Side-chain replacements in a minibinder against a Moritella thiol:disulfide interchange protein

The target was a thiol:disulfide interchange protein from Moritella, or possibly one domain of it. The binding site lay mainly on its β-strands, where hydrophobic and polar side chains were bordered by loops and several acidic residues. All structures and binding effects described here were computed, not measured.

Target sequence: MNLKSMLLLASSLVLQSTIPVLANNNFSLFANKPQSAPAFLPVEDAFVFSQLQQGENLNVFWQITEGYYLYKNKLRVTINGNDYTIDGLPAGKDYHDEYFGDVEIFQYELMLSVPVADVAPASEITIHYQGCAVAGLCYPPMTKTFISQ

Starting binder, 72 residues: SEREALEEFYKDFKKYRKEIYKELKKYKNKKEFERWLKKFFKKKGKDSDDYDYQINSLVPLLFLWKEYYDKR

The two are predicted to dock like this:
Amino acid sequence: MNLKSMLLLASSLVLQSTIPVLANNNFSLFANKPQSAPAFLPVEDAFVFSQLQQGENLNVFWQITEGYYLYKNKLRVTINGNDYTIDGLPAGKDYHDEYFGDVEIFQYELMLSVPVADVAPASEITIHYQGCAVAGLCYPPMTKTFISQ
Amino acid sequence: SEREALEEFYKDFKKYRKEIYKELKKYKNKKEFERWLKKFFKKKGKDSDDYDYQINSLVPLLFLWKEYYDKR
Repeated sequence: MNLKSMLLLASSLVLQSTIPVLANNNFSLFANKPQSAPAFLPVEDAFVFSQLQQGENLNVFWQITEGYYLYKNKLRVTINGNDYTIDGLPAGKDYHDEYFGDVEIFQYELMLSVPVADVAPASEITIHYQGCAVAGLCYPPMTKTFISQ
Repeated sequence: SEREALEEFYKDFKKYRKEIYKELKKYKNKKEFERWLKKFFKKKGKDSDDYDYQINSLVPLLFLWKEYYDKR
């Protein structure tokens, strides 16, 4: 167990047993916010990533949880650290947020096909993406890395 | 074109997503679900080779997601 885990356990034991969350005043705050008890999903649950090589394509799939979105212009693929130009992303939805202004986004499902017929075996392929909650949390940029077959 | 078929399939999938996911939960066999999905869209006039290619590409990925979802 690392040092951060030890400190969290110690703080958790003291604060959990004595915090006035169970007090009547704090109890009324819980009653007024039933739909927001969990603030935001972990990023891996907000944007569920899958990939599968199917023939000469690496097919990449995001299930984007309702209430979340991915930026179209933050999708990037690198192969051995070099930018790969994505051809044929579908049209997204025009949207405005406080972080990047007027943007194009994806919601619900997104599939991306990366042709890999000409990619040398044992190449490092990295998928880059970034998204936010509609409710106002933006996640840091994410990466997923694979070694091509 | 394959790009036009991808965009068309993506829009159609989103239009019917609630029904498709409800049906996905009933299947353990991805080939059986794939056949159902092809029939579903064929009834809507969507059965070109390019469209069927998009269905074939997506179904294995949907089953990876279903396994993830079922574990939560």

The binder met this site with two helices. Helix 1 ran past target D87, G88, P90 and Y108 to L110, while helix 3 lay across the strands around target V48, S50, L52 and F61. Each mutant was made from, and compared with, the current lead, which at first was the starting design.

1. The replacement L62F altered a helix 3 leucine that rested against target F61. Predicted binding was reduced. The phenylalanine kept that contact and reached target M111, but the binder shifted. New contacts formed near its N-terminus, while binder S57 lost its hydrogen bond to target Q54, and binder L58 and Y21 lost their packing against target F61 and E109, respectively. The larger ring probably fitted only by displacing its neighbours.

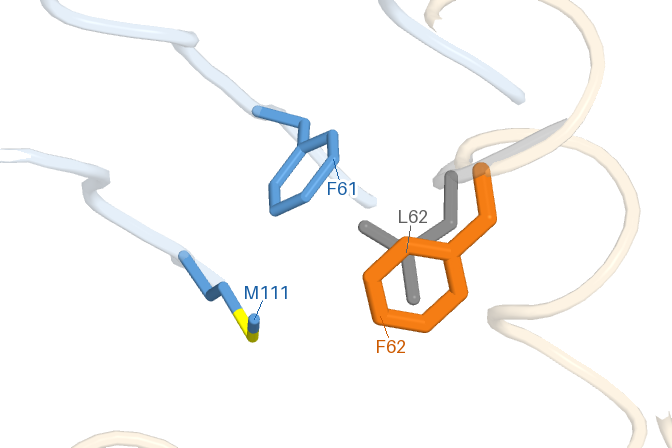
L62F beside target F61 and M111, with the old side chain in gray, the new one in orange and target residues in blue. Only one of the repeated predictions is pictured each time, with dashes for its possible hydrogen bonds; the text follows the consensus of the predictions, so the two can differ.

2. In S57N, asparagine replaced a helix 3 serine that was joined to target Q54 by a backbone hydrogen bond. This was expected to reduce affinity greatly, and the mutant could not be placed reliably on the target. A backbone bond requires the chains to approach closely, which may have left too little room for a longer side chain.

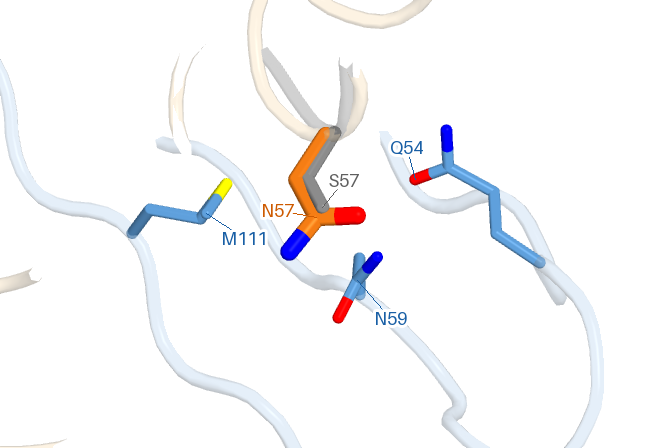
S57N, overlaid on the earlier design's pose, with target Q54, N59 and M111.

3. Binder P60, in helix 3, lay against target L52 and was changed in the mutant P60L. Predicted binding fell sharply, and no well-defined complex emerged. Both residues are nonpolar, so the compact shape of proline, or its restraint on the backbone, probably mattered more than hydrophobicity alone.

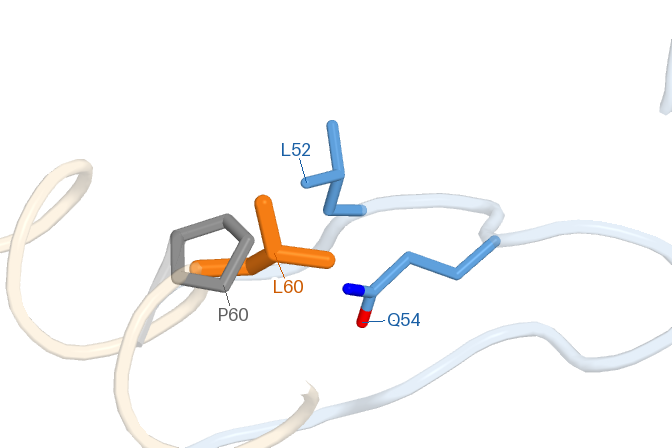
P60L, superimposed on the earlier design's pose, near target L52 and Q54.

4. Two helix 1 replacements, E7R and Y21I, were made together. Binder E7 had touched target P90, and binder Y21 had formed hydrogen bonds to target Q63 and E109 while also packing against the latter. A large loss of affinity was predicted, and the binding geometry became uncertain. The pair reversed a charge and removed a hydrogen-bonding ring, but the two effects could not be separated.

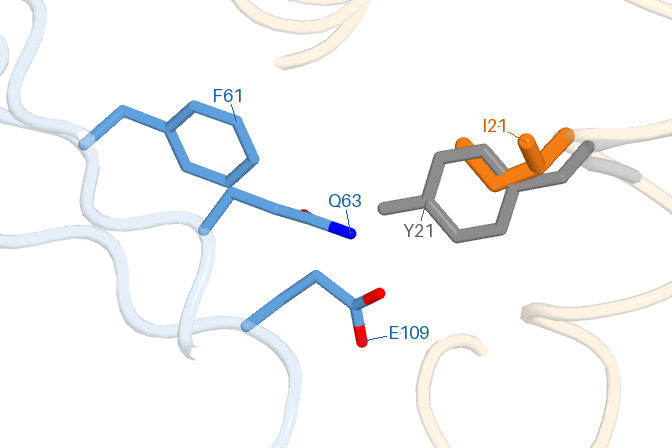
Y21I, laid onto the earlier design's pose, with target F61, Q63 and E109.

5. R72H changed the binder's C-terminal residue, which lay against target D45 and formed a salt bridge with it. Predicted binding was much reduced, with no dependable model of the new contacts. Histidine is shorter than arginine and mostly uncharged at neutral pH, making it a poorer partner for aspartate, although one terminal salt bridge did not readily explain so large an effect.

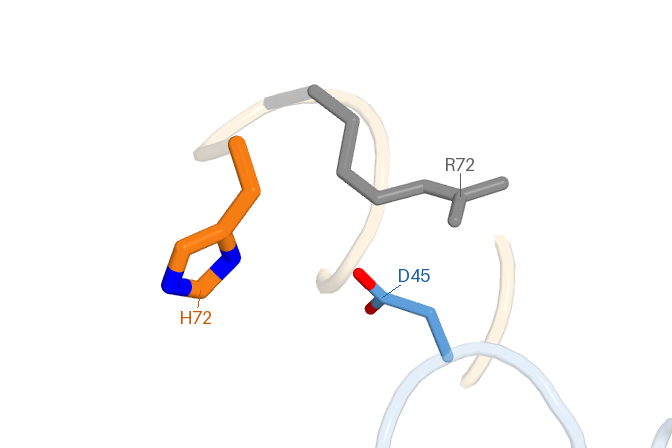
R72H next to target D45.

6. The mutant L61Y placed tyrosine in the middle of the helix 3 contact face, where leucine touched target S50, Q51, F61 and M111. Affinity was expected to drop steeply, and the binder had no clear position on the target. A site so enclosed probably could not accommodate a long, rigid ring tipped with a hydroxyl group.

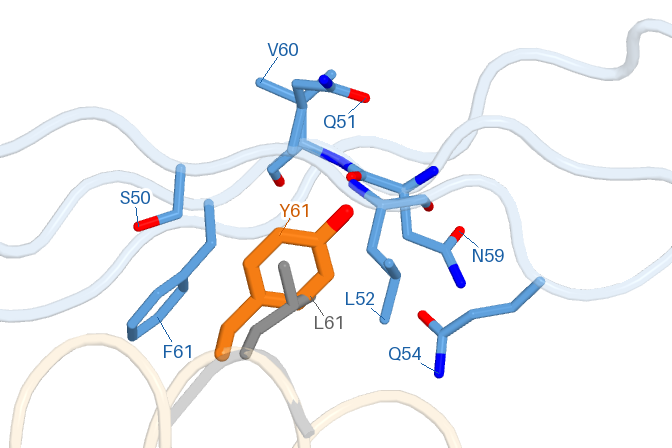
L61Y, overlaid on the earlier design's pose, among target S50, Q51, L52, N59 and F61.

7. R3H and K14V were combined in helix 1. Binder R3 had contacted target D87 and G88, forming a salt bridge with the aspartate, and binder K14 had lain along target Y108. Predicted binding was reduced, and the arrangement of the complex was left in doubt. Both replacements shortened a side chain and removed positive charge facing an acidic target, so either could have contributed.

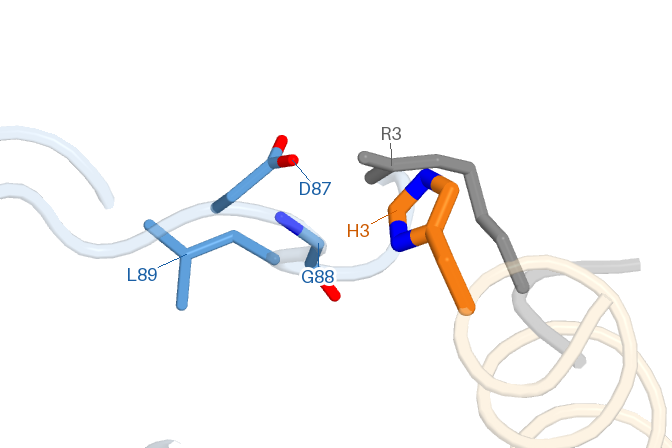
R3H with target D87, G88 and L89.

8. W65Y exchanged one aromatic residue for another in helix 3, where tryptophan covered target V48 and Q63. The replacement was expected to reduce affinity. No trustworthy contacts were available to explain this, though the tyrosine hydroxyl may have been poorly suited to a partly nonpolar patch.

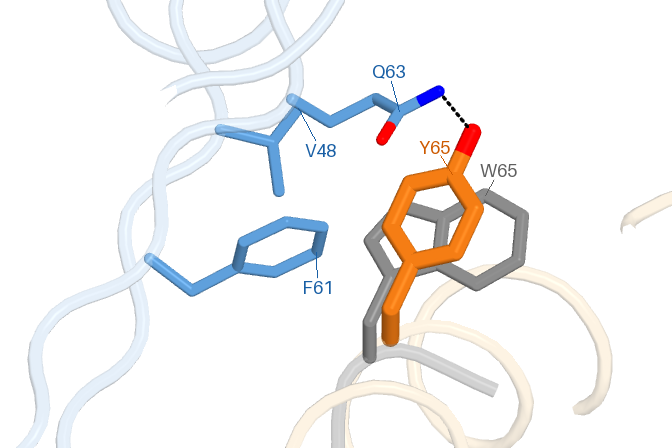
W65Y beside target V48, F61 and Q63.

9. Another mutant paired R17F with W65Q. Binder R17, in helix 1, had leaned on target Y108 and formed a salt bridge with target E109, while binder W65 had met target V48 and Q63. Predicted binding was greatly reduced, and no convincing complex was obtained. Loss of the charge pair and a polar amide beside target V48 were both plausible causes, but neither was tested alone.

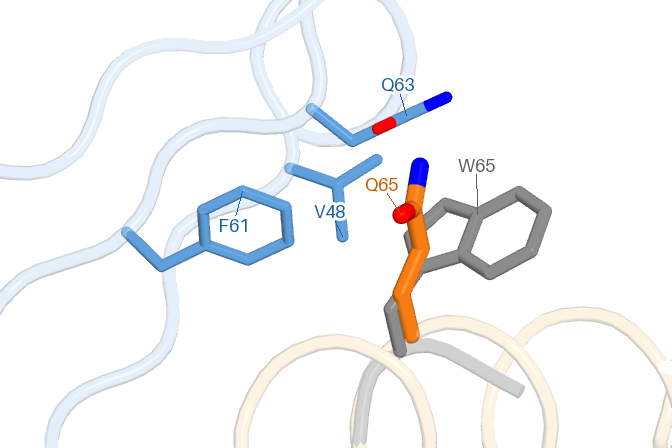
W65Q, superimposed on the earlier design's pose, with target V48, F61 and Q63.

10. L58I and P60D altered two helix 3 residues that touched target F61 and L52, respectively. Together they were expected to reduce affinity severely, and the binder's placement was unresolved. Aspartate would have brought a charge against a leucine, and the branching of isoleucine may have disturbed the packing nearby. The share of each remained unknown.

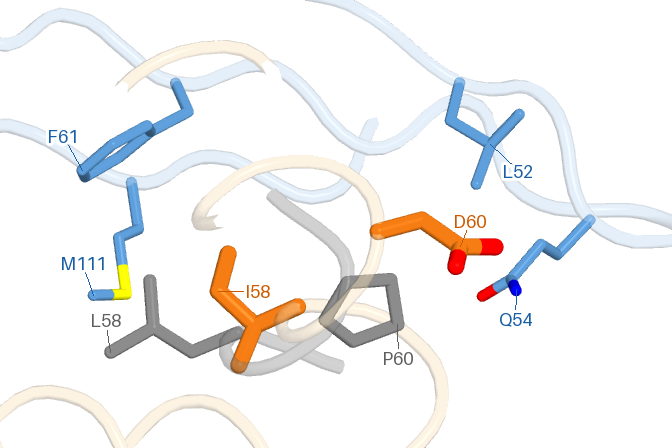
L58I and P60D with target L52, Q54, F61 and M111.

11. Y10Q in helix 1 was combined with N56E in helix 3. Binder Y10 had contacted target P90, E109 and L110 and made a hydrogen bond to the E109 backbone, whereas binder N56 only grazed target Q54. Predicted binding was greatly improved, and this mutant became the current lead. Binder Q10 sat against target L110 and M111 and bonded to the M111 backbone. Binder L6, F9 and F13 also closed around that methionine, although the salt bridge from binder R3 to target D87 was lost. The slimmer glutamine may have let helix 1 settle and bury more nonpolar surface. Binder E56 still only grazed target Q54, but a contribution from it could not be excluded.

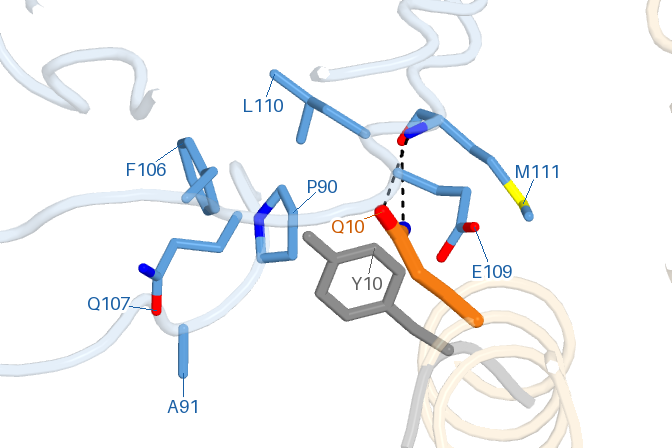
Y10Q among target P90, E109, L110, M111 and neighbouring residues.

12. L58T put a small polar residue in helix 3, where the leucine of the current lead contacted target F61 and M111. Predicted binding was reduced. The binder adopted a different pose, with T58 against target F40. Threonine was probably too short and too polar to hold the hydrophobic patch that leucine had spanned.

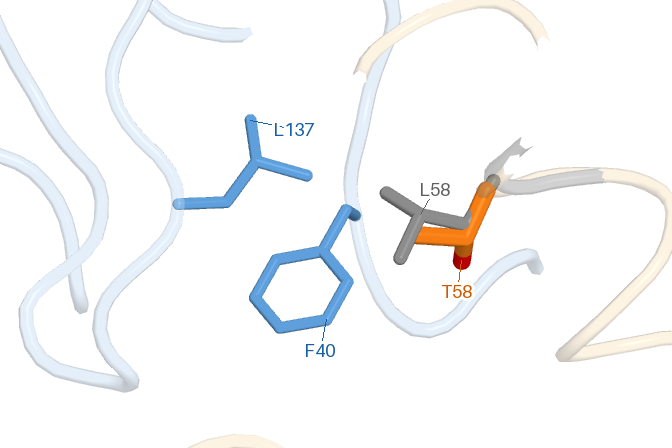
L58T near target F40 and L137, with the old binder laid onto the new pose.

13. R3Y replaced an arginine at the start of helix 1 that, in the current lead, made only light contact with target G88. Predicted binding was essentially unchanged, and the replacement was not kept. The tyrosine brushed target D87, G88, S113 and P115 without packing firmly. With its salt bridge already gone, this peripheral position appeared to contribute little.

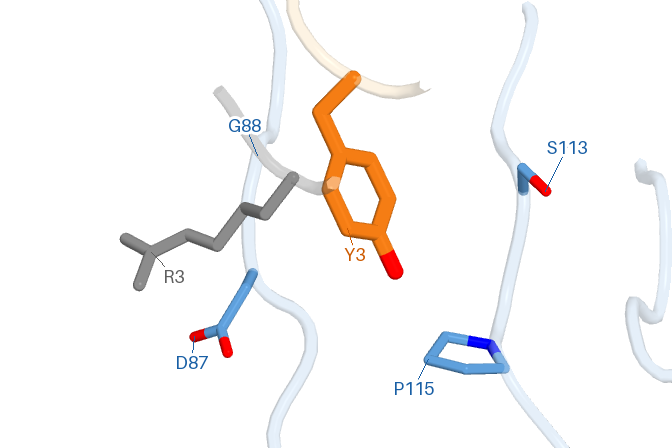
R3Y with target D87, G88, S113 and P115.

14. In W65V, a small aliphatic residue replaced the helix 3 tryptophan that lay over target V48 and Q63. This was expected to enhance affinity, and the mutant became the current lead. The valine retained both contacts and added target F61. Binder L61 gained a backbone hydrogen bond with target S50, and binder Y69 now touched target V48 and bonded to target Q63. A compact nonpolar side chain probably let the helix sit closer to the strands, which neither the bulky tyrosine nor the polar glutamine tried earlier would have favored.

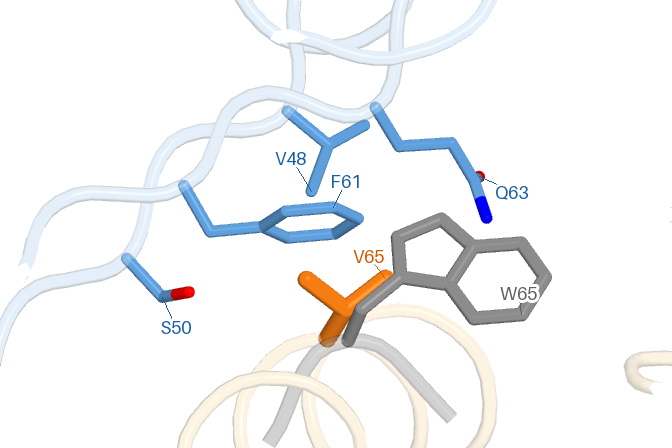
W65V beside target V48, S50, F61 and Q63.

15. F13A and L61D changed one residue in each contact helix. Binder F13 had rested on target E109 and M111, while binder L61 had been surrounded by target S50, Q51, L52, N59 and F61, with a backbone hydrogen bond to S50. Predicted binding was sharply reduced. The binder moved to another pose, in which A13 met target F40 and D61 met target L137. Burying a carboxylate at the original site would probably have been costly, and alanine would have uncovered part of target M111, but neither effect was isolated.

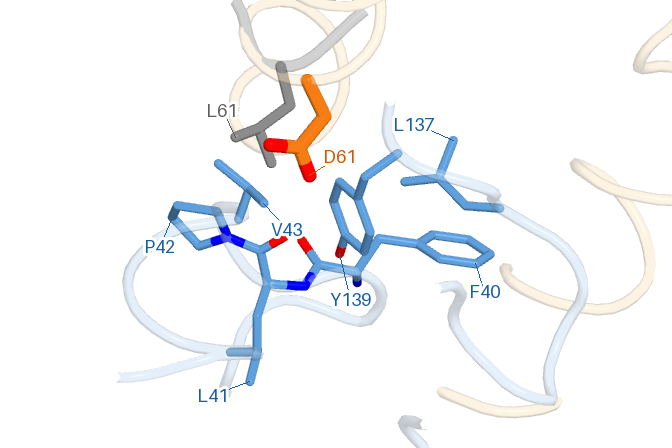
L61D near target F40, L137, Y139 and neighbouring residues, with the old binder laid onto the new pose.

16. Y21M was paired with R72Q. Binder Y21, in helix 1, had lain against target E109 and bonded to both it and target Q63, and the terminal R72 had formed its salt bridge with target D45. Predicted binding stayed about the same, so the current lead was retained. Both new side chains only skimmed the former partners, and binder Y69 lost its hydrogen bond to target Q63. These polar contacts therefore seemed dispensable in this background. Their loss alone was unlikely to explain mutants 4 and 5, unless the starting design depended on them more heavily.

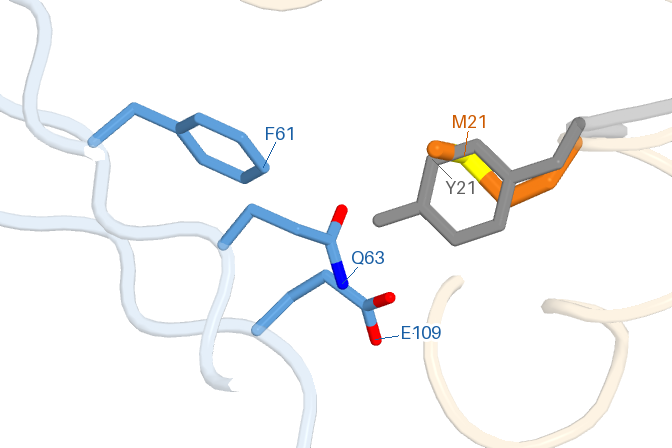
Y21M with target F61, Q63 and E109.

The best design overall was mutant 14, which carried Y10Q, N56E and W65V. Its predicted binding was far better than that of the starting design, and its interface was modelled with confidence.

Final binder: SEREALEEFQKDFKKYRKEIYKELKKYKNKKEFERWLKKFFKKKGKDSDDYDYQIESLVPLLFLVKEYYDKR

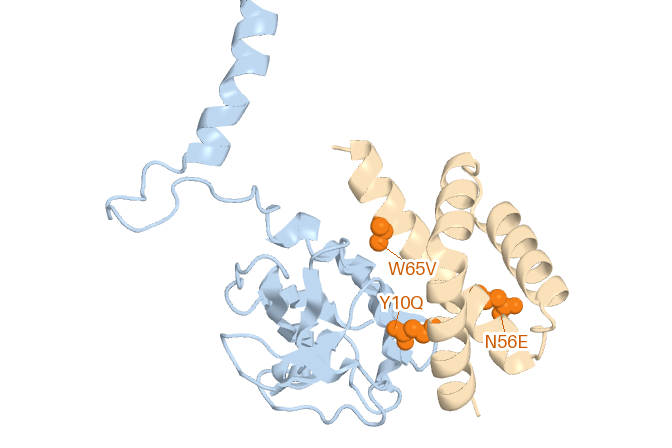
The whole final complex, with the target in pale blue, the binder in pale orange and the side chains that differ from the start as orange spheres.

The predictions favored a binder that covered the target's strands with closely fitted nonpolar side chains. In helix 3, this meant leucine at 58, 61 and 62 around target F61, proline at 60 against target L52, and valine at 65 beside target V48, with a small serine at 57 near target Q54. In helix 1, the preferred arrangement had glutamine at 10, tested only together with E56, bonding to the backbone of target M111 while binder L6, F9 and F13 enclosed its side chain. The best design also retained the contacts of binder K14 and R17 with target Y108 and the salt bridge from R17 to target E109.

The predictions disfavored added bulk at binder positions 57, 60, 61 and 62, aromatic rings at 65, and polar or charged residues within the hydrophobic face of helix 3. Positions 3, 21 and 72 tolerated the replacements tried in the improved leads, which suggested that close packing at the centre of this site mattered more to predicted affinity than polar contacts at its rim.